Side-chain replacements in a nanobody against a GATA-type domain-containing protein

The target is a bacterial GATA-type domain-containing protein.

Target sequence: MGHNDHMEDDGFNDFLQEVLNGESLEKATEGITKLVIDKGVNSLSEKQRYVFKRDVLDVYTIDGCTRCESPVPWSEMYAATDNGGLCNYCWHMSEKIKHE

Starting nanobody, numbered sequentially rather than by an antibody scheme: QVQLQESGGGLVQAGGSLRLSCAASGRTFSTSSRGWYRQAPGKEREFVATIVGETLTFYADSVKGRFTISRDNAKNTVYLQMNSLKPEDTAVYYCAARVLDLSVPPGAGRKVTDYWGQGTQVTVSS

Here is the predicted structure of the unmutated complex.
């Protein structure tokens, strides 16, 4: 299997693994998420895609930083949905202000 | 509050194409996803397409390969390019935005609020 996707990986599978590691998902949702990591989203049935969107994507993703509005990359996504919606840059600026 | 404004609907012959637009305005906290739904007369509203983040897209099986969802973040606008239209595609098309309450941690019963446009009619004649 040519794995150019690994070198050009946008961090989506790592994001999903962070969700699996940090959250207690329903058994079906957990299984679907693991399947996406293993085989990709296109492996899901229409019913499985609905569950994945409702219970994973719509819960753990945002489309932009709540401070600067820049897109949030997948590598920062899990933290952003837990820290009030901040990308890494804006979160670090927020931490810097608190410690000064 | 989010306001969604749809445009681009109309009458088109079978096999034709249309592009729907959905401009968002107003203050948003955090949009999780943007998408398109449709409702034909006498039927329940059904999912058509969604975009999550910049490029992750999902389609209903009935439109996959014919419809393409995309976004222009500078205009805060989401598009639905509809090709190879069929009479079965005739419906009112609604855009939607799903917004998270980020004051609640994920997994702690985080509230999700849906915002809808008023709908735009697409009619595909045979």
């Amino acid at each position: 299997m040519g794995h150019n996707d690994h070198m050009e990986d946008d961090g989506f599978n790592d994001f999903l693994q962070e969700v699996l590691n940090g959250e207690s998902l329903e058994k079906a949702t957990e299984g679907i998420t693991k399947l996406v990591i293993d085989k990709g989203v296109n492996s899901l049935s229409e019913k499985q895609r609905y569950v994945f969107k409702r219970d994973v994507l719509d819960v753990y993703t945002i489309d932009g930083c709540t401070r600067c509005e820049s897109p949030v990359p997948w590598s920062e996504m899990y933290a952003a949905t837990d820290n009030g919606g901040l990308c890494n840059y804006c979160w670090h600026m927020s931490e810097k202000i608190k410690h000064e | 509050q989010v306001q969604l404004q749809e445009s681009g609907g109309g009458l088109v012959q079978a096999g034709g194409s249309l592009r729907l637009s959905c401009a968002a305005s107003g203050r948003t906290f955090s949009t999780s996803s943007r998408g398109w739904y449709r409702q034909a007369p006498g039927k329940e509203r059904e999912f058509v397409a969604t975009i999550v983040g910049e490029t992750l897209t999902f389609y209903a099986d009935s439109v996959k390969g014919r419809f393409t969802i995309s976004r222009d973040n500078a205009k805060n606008t989401v598009y639905l390019q509809m090709n190879s239209l069929k009479p079965e595609d005739t419906a009112v098309y609604y855009c939607a935005a799903r917004v998270l309450d980020l004051s609640v941690p994920p997994g702690a019963g985080r509230k999700v609020t849906d915002y809808w446009g008023q709908g735009t009619q697409v009619t595909v004649s045979s």

All structures and outcomes here come from comparing computed interfaces, not from measurement.

Step 1 is S32->K + P106->Y. Binder S32, in CDR1, hydrogen-bonds to the backbone of target D58, while P106, in CDR3, rests on target Y60. Introducing the pair greatly decreases predicted affinity. The lysine lies against target T61 and I62 without that hydrogen bond, and the tyrosine meets target Y78 and D82. Added bulk may be responsible, but neither replacement can be singled out. The starting design remains the template, the running best on which each step builds.

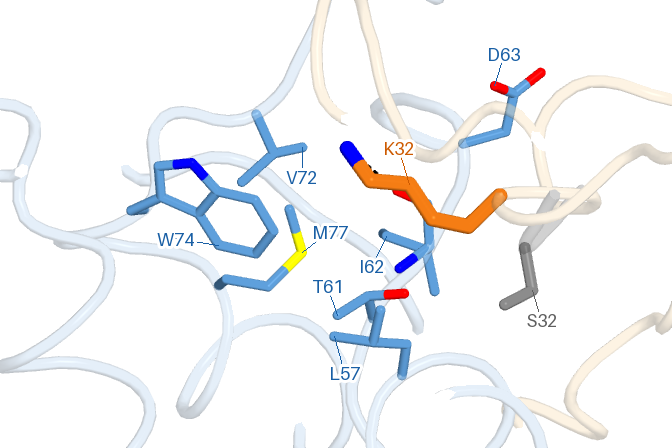
S32->K near target T61, I62 and D63, with the old side chain gray, the new one orange and target residues blue. These views use one predicted model apiece and draw its polar contacts as dashes; the text follows the consensus of the predictions, so the two can differ.

Step 2 is L56->N, in CDR2, where the leucine touches target F12, L57 and W74. The predicted verdict is destabilizing for binding, and the template stays. Asparagine keeps only the W74 contact, probably because a polar amide is a poor partner for this hydrophobic patch.

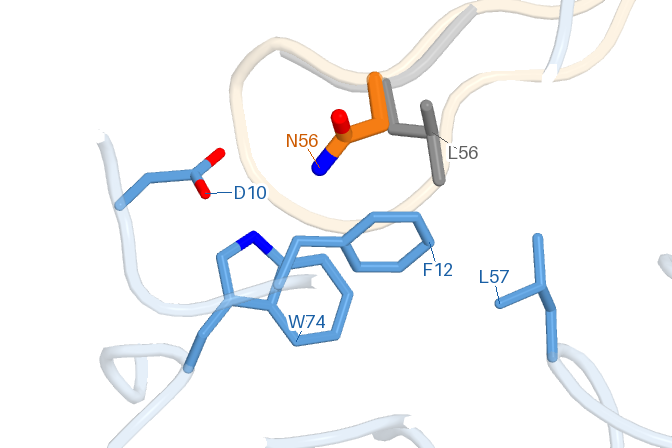
L56->N beside target F12, L57 and W74.

Step 3, L56->F, changes the same leucine on target F12, L57 and W74. It is expected to leave affinity about the same and is not adopted. The ring keeps target F12 and L57 and trades W74 for V41 and F52. Hydrophobic character seems to matter more here than exact shape.

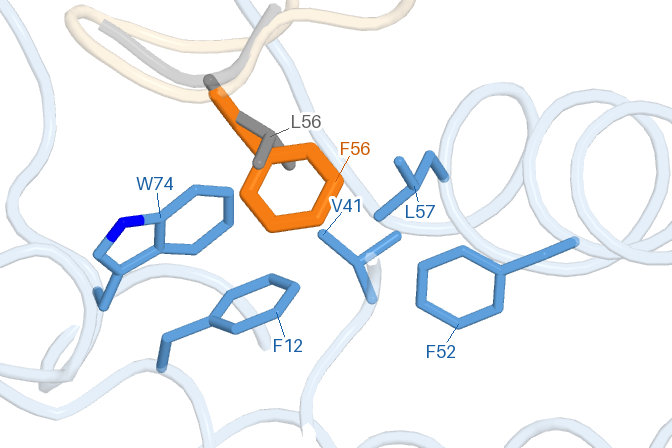
L56->F among target F12, V41, F52, L57 and W74.

Step 4 is S33->T, in CDR1, where the serine hydrogen-bonds to target D58. Next to the template, this variant is predicted to bind better, and it becomes the new template. Threonine preserves the bond and also packs against D58. Its extra methyl group likely improves the fit while leaving the hydroxyl available.

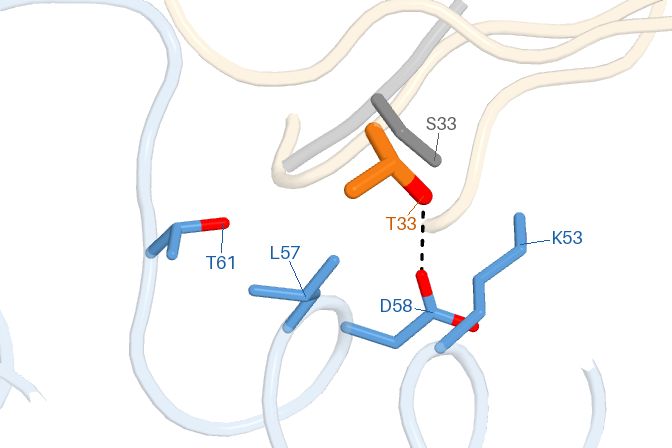
S33->T beside target L57 and D58.

Step 5 is R98->V, in CDR3. The arginine forms a salt bridge with target D58 but also lies near the positive target K53. Introducing valine increases predicted affinity, and it is carried forward. V98 still touches target D58, and binder T33 now reaches target L57. Relief of charge repulsion may outweigh the lost salt bridge, which is a reason to judge a charge by all its neighbors.

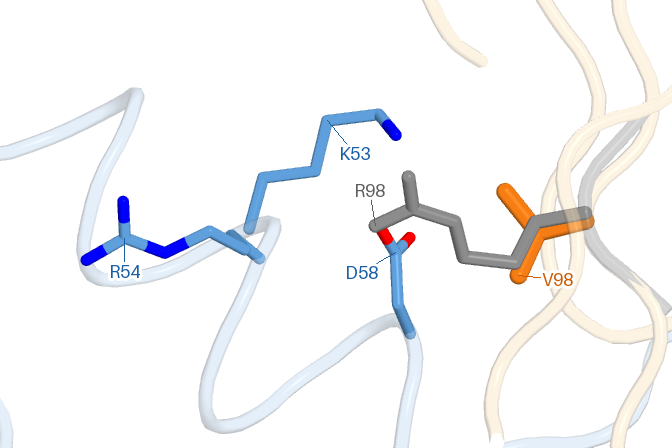
R98->V near target K53, R54 and D58.

Step 6 is S32->Y + P106->K. In this template, binder S32 hydrogen-bonds to the backbone of target L57, D58 and T61, and the proline contacts target Y60 and D82. The computed verdict is strongly destabilizing, so the pair is dropped. The lysine gains salt bridges with target E23 and D82, but the tyrosine only grazes target D63, and binder T31 loses its backbone bond to that residue. Disruption of CDR1 plausibly dominates, though the two effects are not separated.

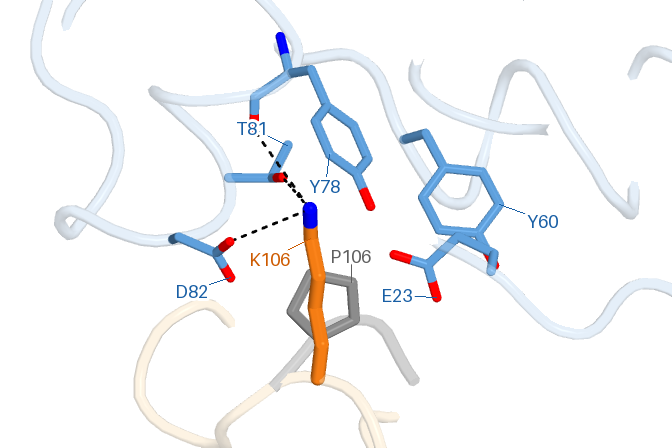
P106->K near target E23, Y60 and D82.

Step 7, T33->H, replaces a threonine that touches target L57 and hydrogen-bonds to target D58. It is expected to lower affinity, and threonine stays. Histidine makes hydrogen bonds to target L57, T61 and D63, yet binder S32 loses its bonds to the backbone of target L57 and D58. The larger ring appears to gain contacts at its neighbor's expense.

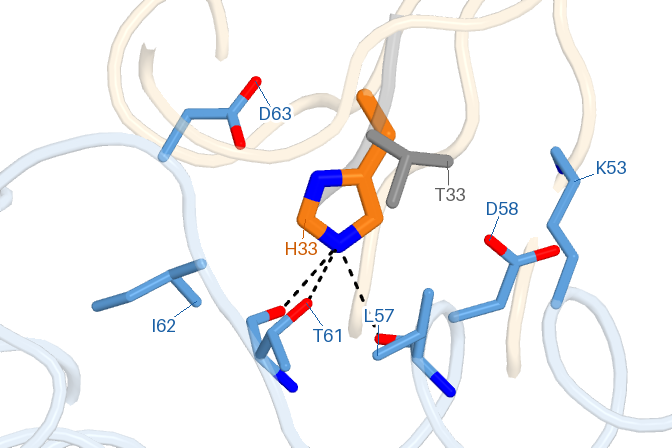
T33->H among target L57, D58, T61 and D63.

Step 8 is F58->R, in CDR2, where the phenylalanine sits against target V41, F52 and L57. Next to the template, the variant is predicted to bind far worse and is set aside. It cannot be placed reliably on the target, so its contacts are unknown. Putting a charge against a hydrophobic surface is a likely cause.

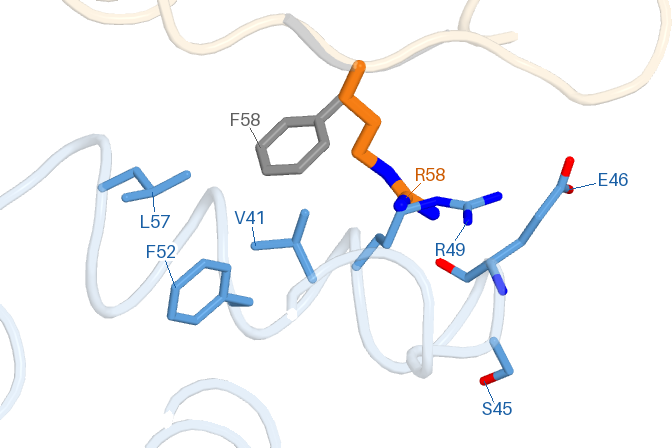
F58->R, overlaid on the template's pose, near target V41, R49, F52 and L57.

Step 9 is E54->T, at a CDR2 glutamate that leans on target P71. Introducing it leaves predicted affinity essentially unchanged, and the template keeps glutamate. Threonine touches the same proline, suggesting that this contact does not need a negative charge.

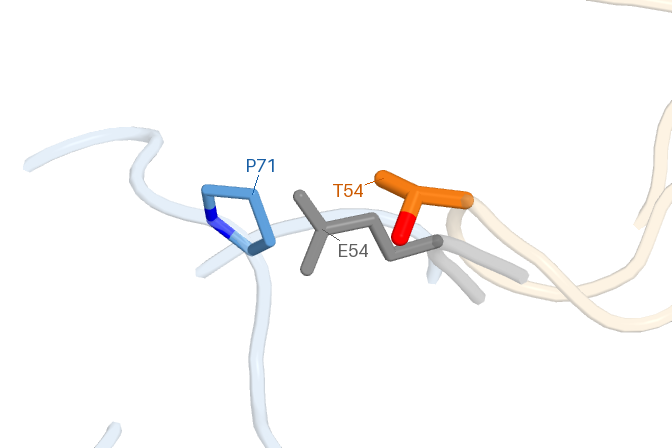
E54->T beside target P71.

Step 10 is F29->L + F58->R. Binder F29, in CDR1, touches target T66, and binder F58 covers target V41, F52 and L57. The pair is modelled as strongly destabilizing and is not kept. No dependable binding arrangement emerges. The arginine did comparable harm alone, so this says little about leucine at position 29.

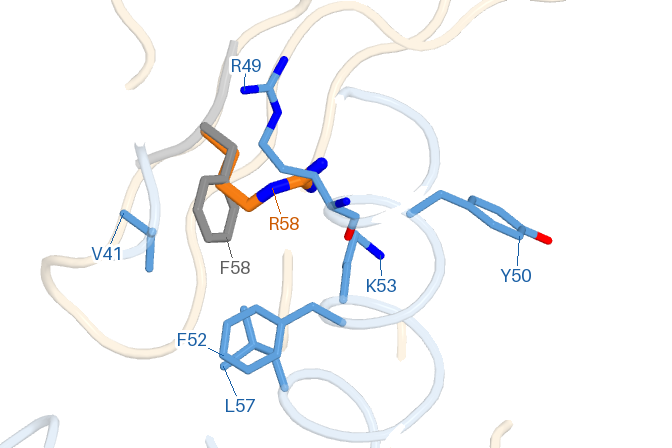
F58->R in the double variant, overlaid on the template's pose, near target V41, F52 and L57.

Step 11 is F58->L + L102->I. The phenylalanine contacts target V41, F52 and L57, while binder L102, in CDR3, lies on target T81 and G84. Together the replacements are expected to raise affinity, and both enter the template. L58 touches target V41 and R49, and I102 adds target G85. Elsewhere, binder T55 gains a hydrogen bond to target W74, and binder F47 and L56 reach target K53 and V41, respectively. Reshaping these nonpolar side chains may let the surrounding interface settle, but neither can take the credit alone.

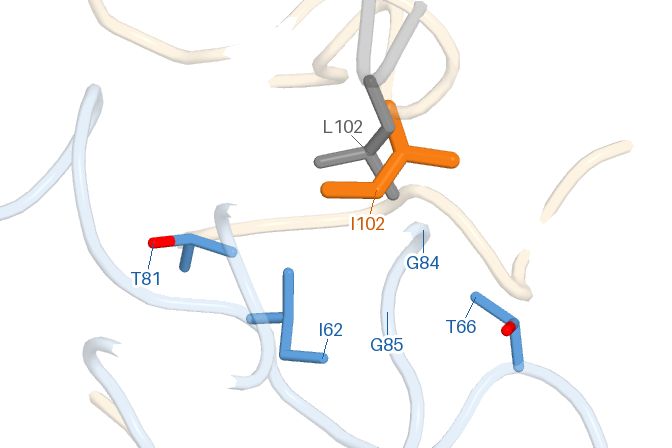
L102->I beside target T81, G84 and G85.

Step 12 is F29->M + T50->R. Binder F29 rests on target T66, and T50, in CDR2, on target K53. Compared with the template, which stays, this variant is predicted to bind far worse. Its position on the target is too uncertain to show contacts. A long, positive arginine beside target K53 could cause both crowding and repulsion, although the methionine may also contribute.

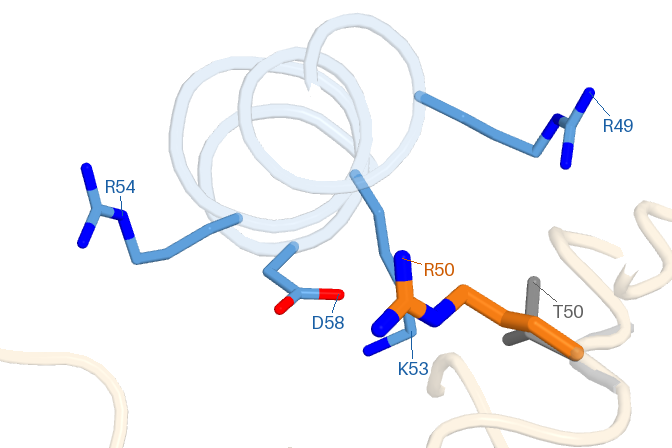
T50->R, overlaid on the template's pose, near target R49, K53 and R54.

Step 13 is T31->Y, in CDR1. The threonine touches target D63, and their backbones share a hydrogen bond. Introducing tyrosine leaves predicted affinity about where it was, so it is not adopted. Both interactions persist, as is reasonable for a bond made by main-chain atoms.

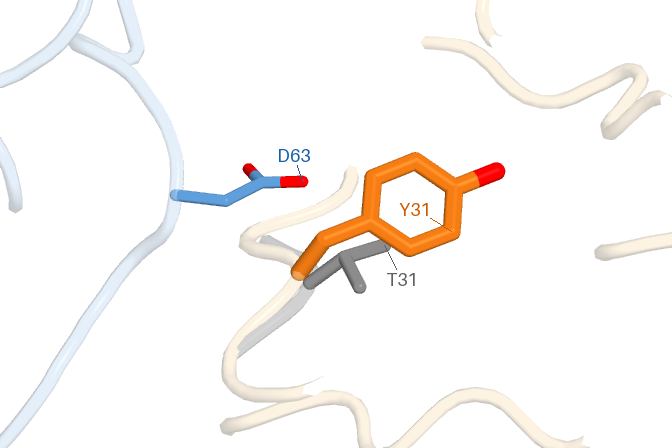
T31->Y beside target D63.

Step 14, F29->V, removes the ring that lies on target T66. The predicted verdict is neutral for binding, and the template is unchanged. Valine makes no consistent contact with the target, which suggests that the ring contributes little.

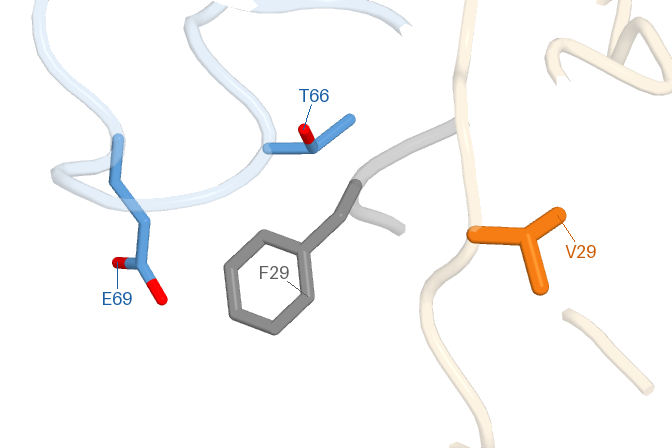
F29->V near target T66 and E69.

Step 15 is S32->N. The serine bonds to the backbone of target L57, D58 and T61, and to the T61 side chain. The replacement is expected to lower affinity and is dropped. Asparagine merely brushes target D63, binder T31 loses its backbone bond there, and binder T33 loses contact with target L57. This step isolates position 32: even a modestly larger polar residue seems not to fit, in keeping with the pairs that carried lysine or tyrosine.

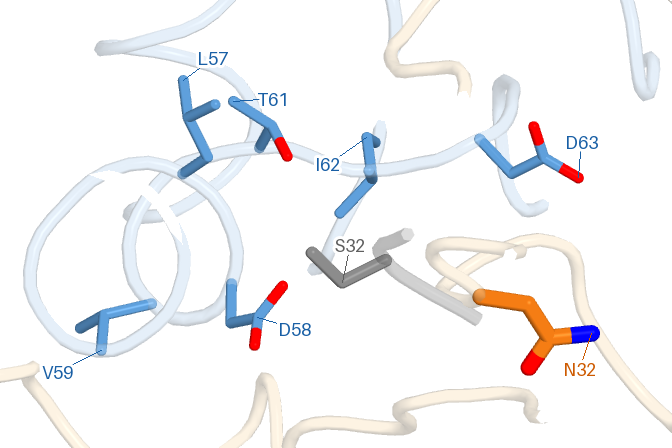
S32->N near target L57, D58, T61 and D63.

Step 16 is L56->M + P106->S. The leucine now touches target F12, V41 and L57, and the proline target Y60, T81 and D82. Next to the template, the variant is predicted to bind about equally well and is not carried forward. Methionine contacts target F12, V41 and W74, while serine hydrogen-bonds to target E23 and D82. Binder T55 loses its bond to target W74. The result fits a hydrophobic preference at position 56, though gains and losses may be cancelling.

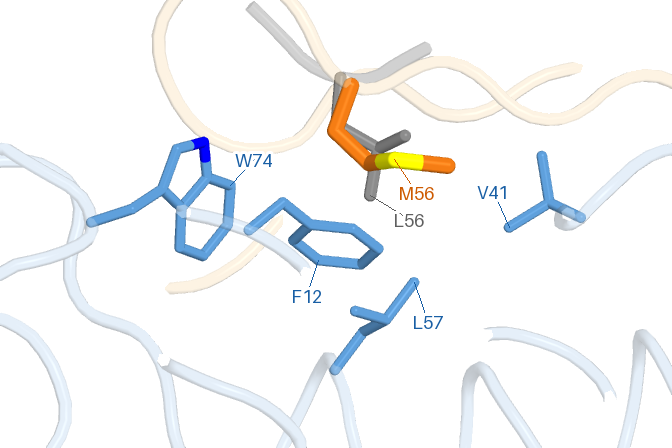
L56->M among target F12, V41, L57 and W74.

Step 17 is I102->L + P106->G. The isoleucine lies on target T81, G84 and G85, and the proline on target Y60, T81 and D82. Introducing both leaves predicted affinity much the same, and the template stands. Leucine keeps the isoleucine's partners and adds target I62, while glycine bonds through its backbone to target D82. This part of CDR3 appears adaptable. That hints that F58->L mattered more in step 11, but the accompanying glycine prevents a clean comparison.

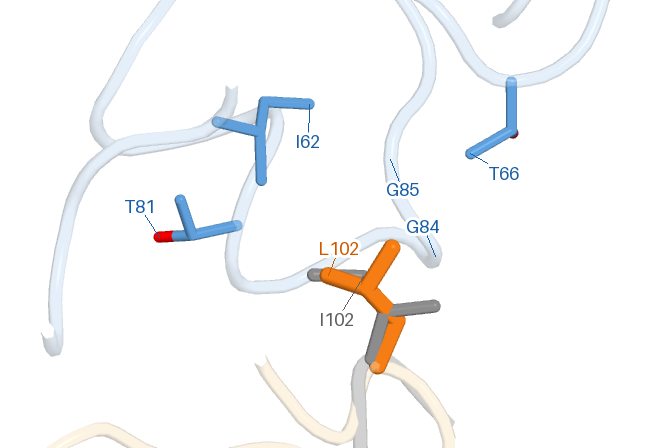
I102->L beside target I62, T81, G84 and G85.

The best design overall is the template from step 11, carrying S33->T + F58->L + R98->V + L102->I. It is predicted to bind far better than the start, and its interface is modelled with confidence.

Final sequence: QVQLQESGGGLVQAGGSLRLSCAASGRTFSTSTRGWYRQAPGKEREFVATIVGETLTLYADSVKGRFTISRDNAKNTVYLQMNSLKPEDTAVYYCAAVVLDISVPPGAGRKVTDYWGQGTQVTVSS

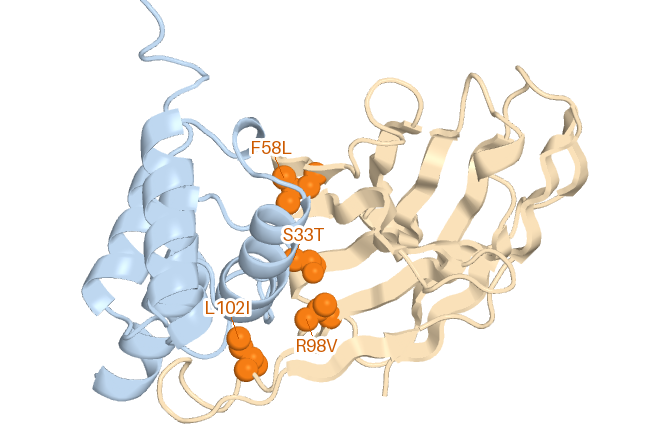
The final complex, with the target pale blue, the binder pale orange and side chains that differ from the start as orange spheres.

Against this target, the predictions favor small hydroxyl side chains where CDR1 meets the target stretch from L57 to D63: serine at binder position 32 and threonine at 33. The larger residues tried there disturb the hydrogen-bond network, even when they make contacts of their own. In CDR2, they favor hydrophobic residues at binder positions 56 and 58, around target F12, V41 and L57. Leucine serves at both, whereas asparagine at 56 and arginine at 58 are best avoided.

Near target K53, the predictions favor uncharged side chains: valine over arginine at binder position 98 and, less certainly, threonine over arginine at 50. Binder position 102 appears to accept either leucine or isoleucine against target T81, G84 and G85. Binder positions 29, 31 and 54 allow some variation, and 106 accepts small residues in the combinations tried. The final model also has salt bridges from binder D61 and R71 to target R49 and D63, and hydrogen bonds from binder R110 to the target backbone, but no step tests their importance.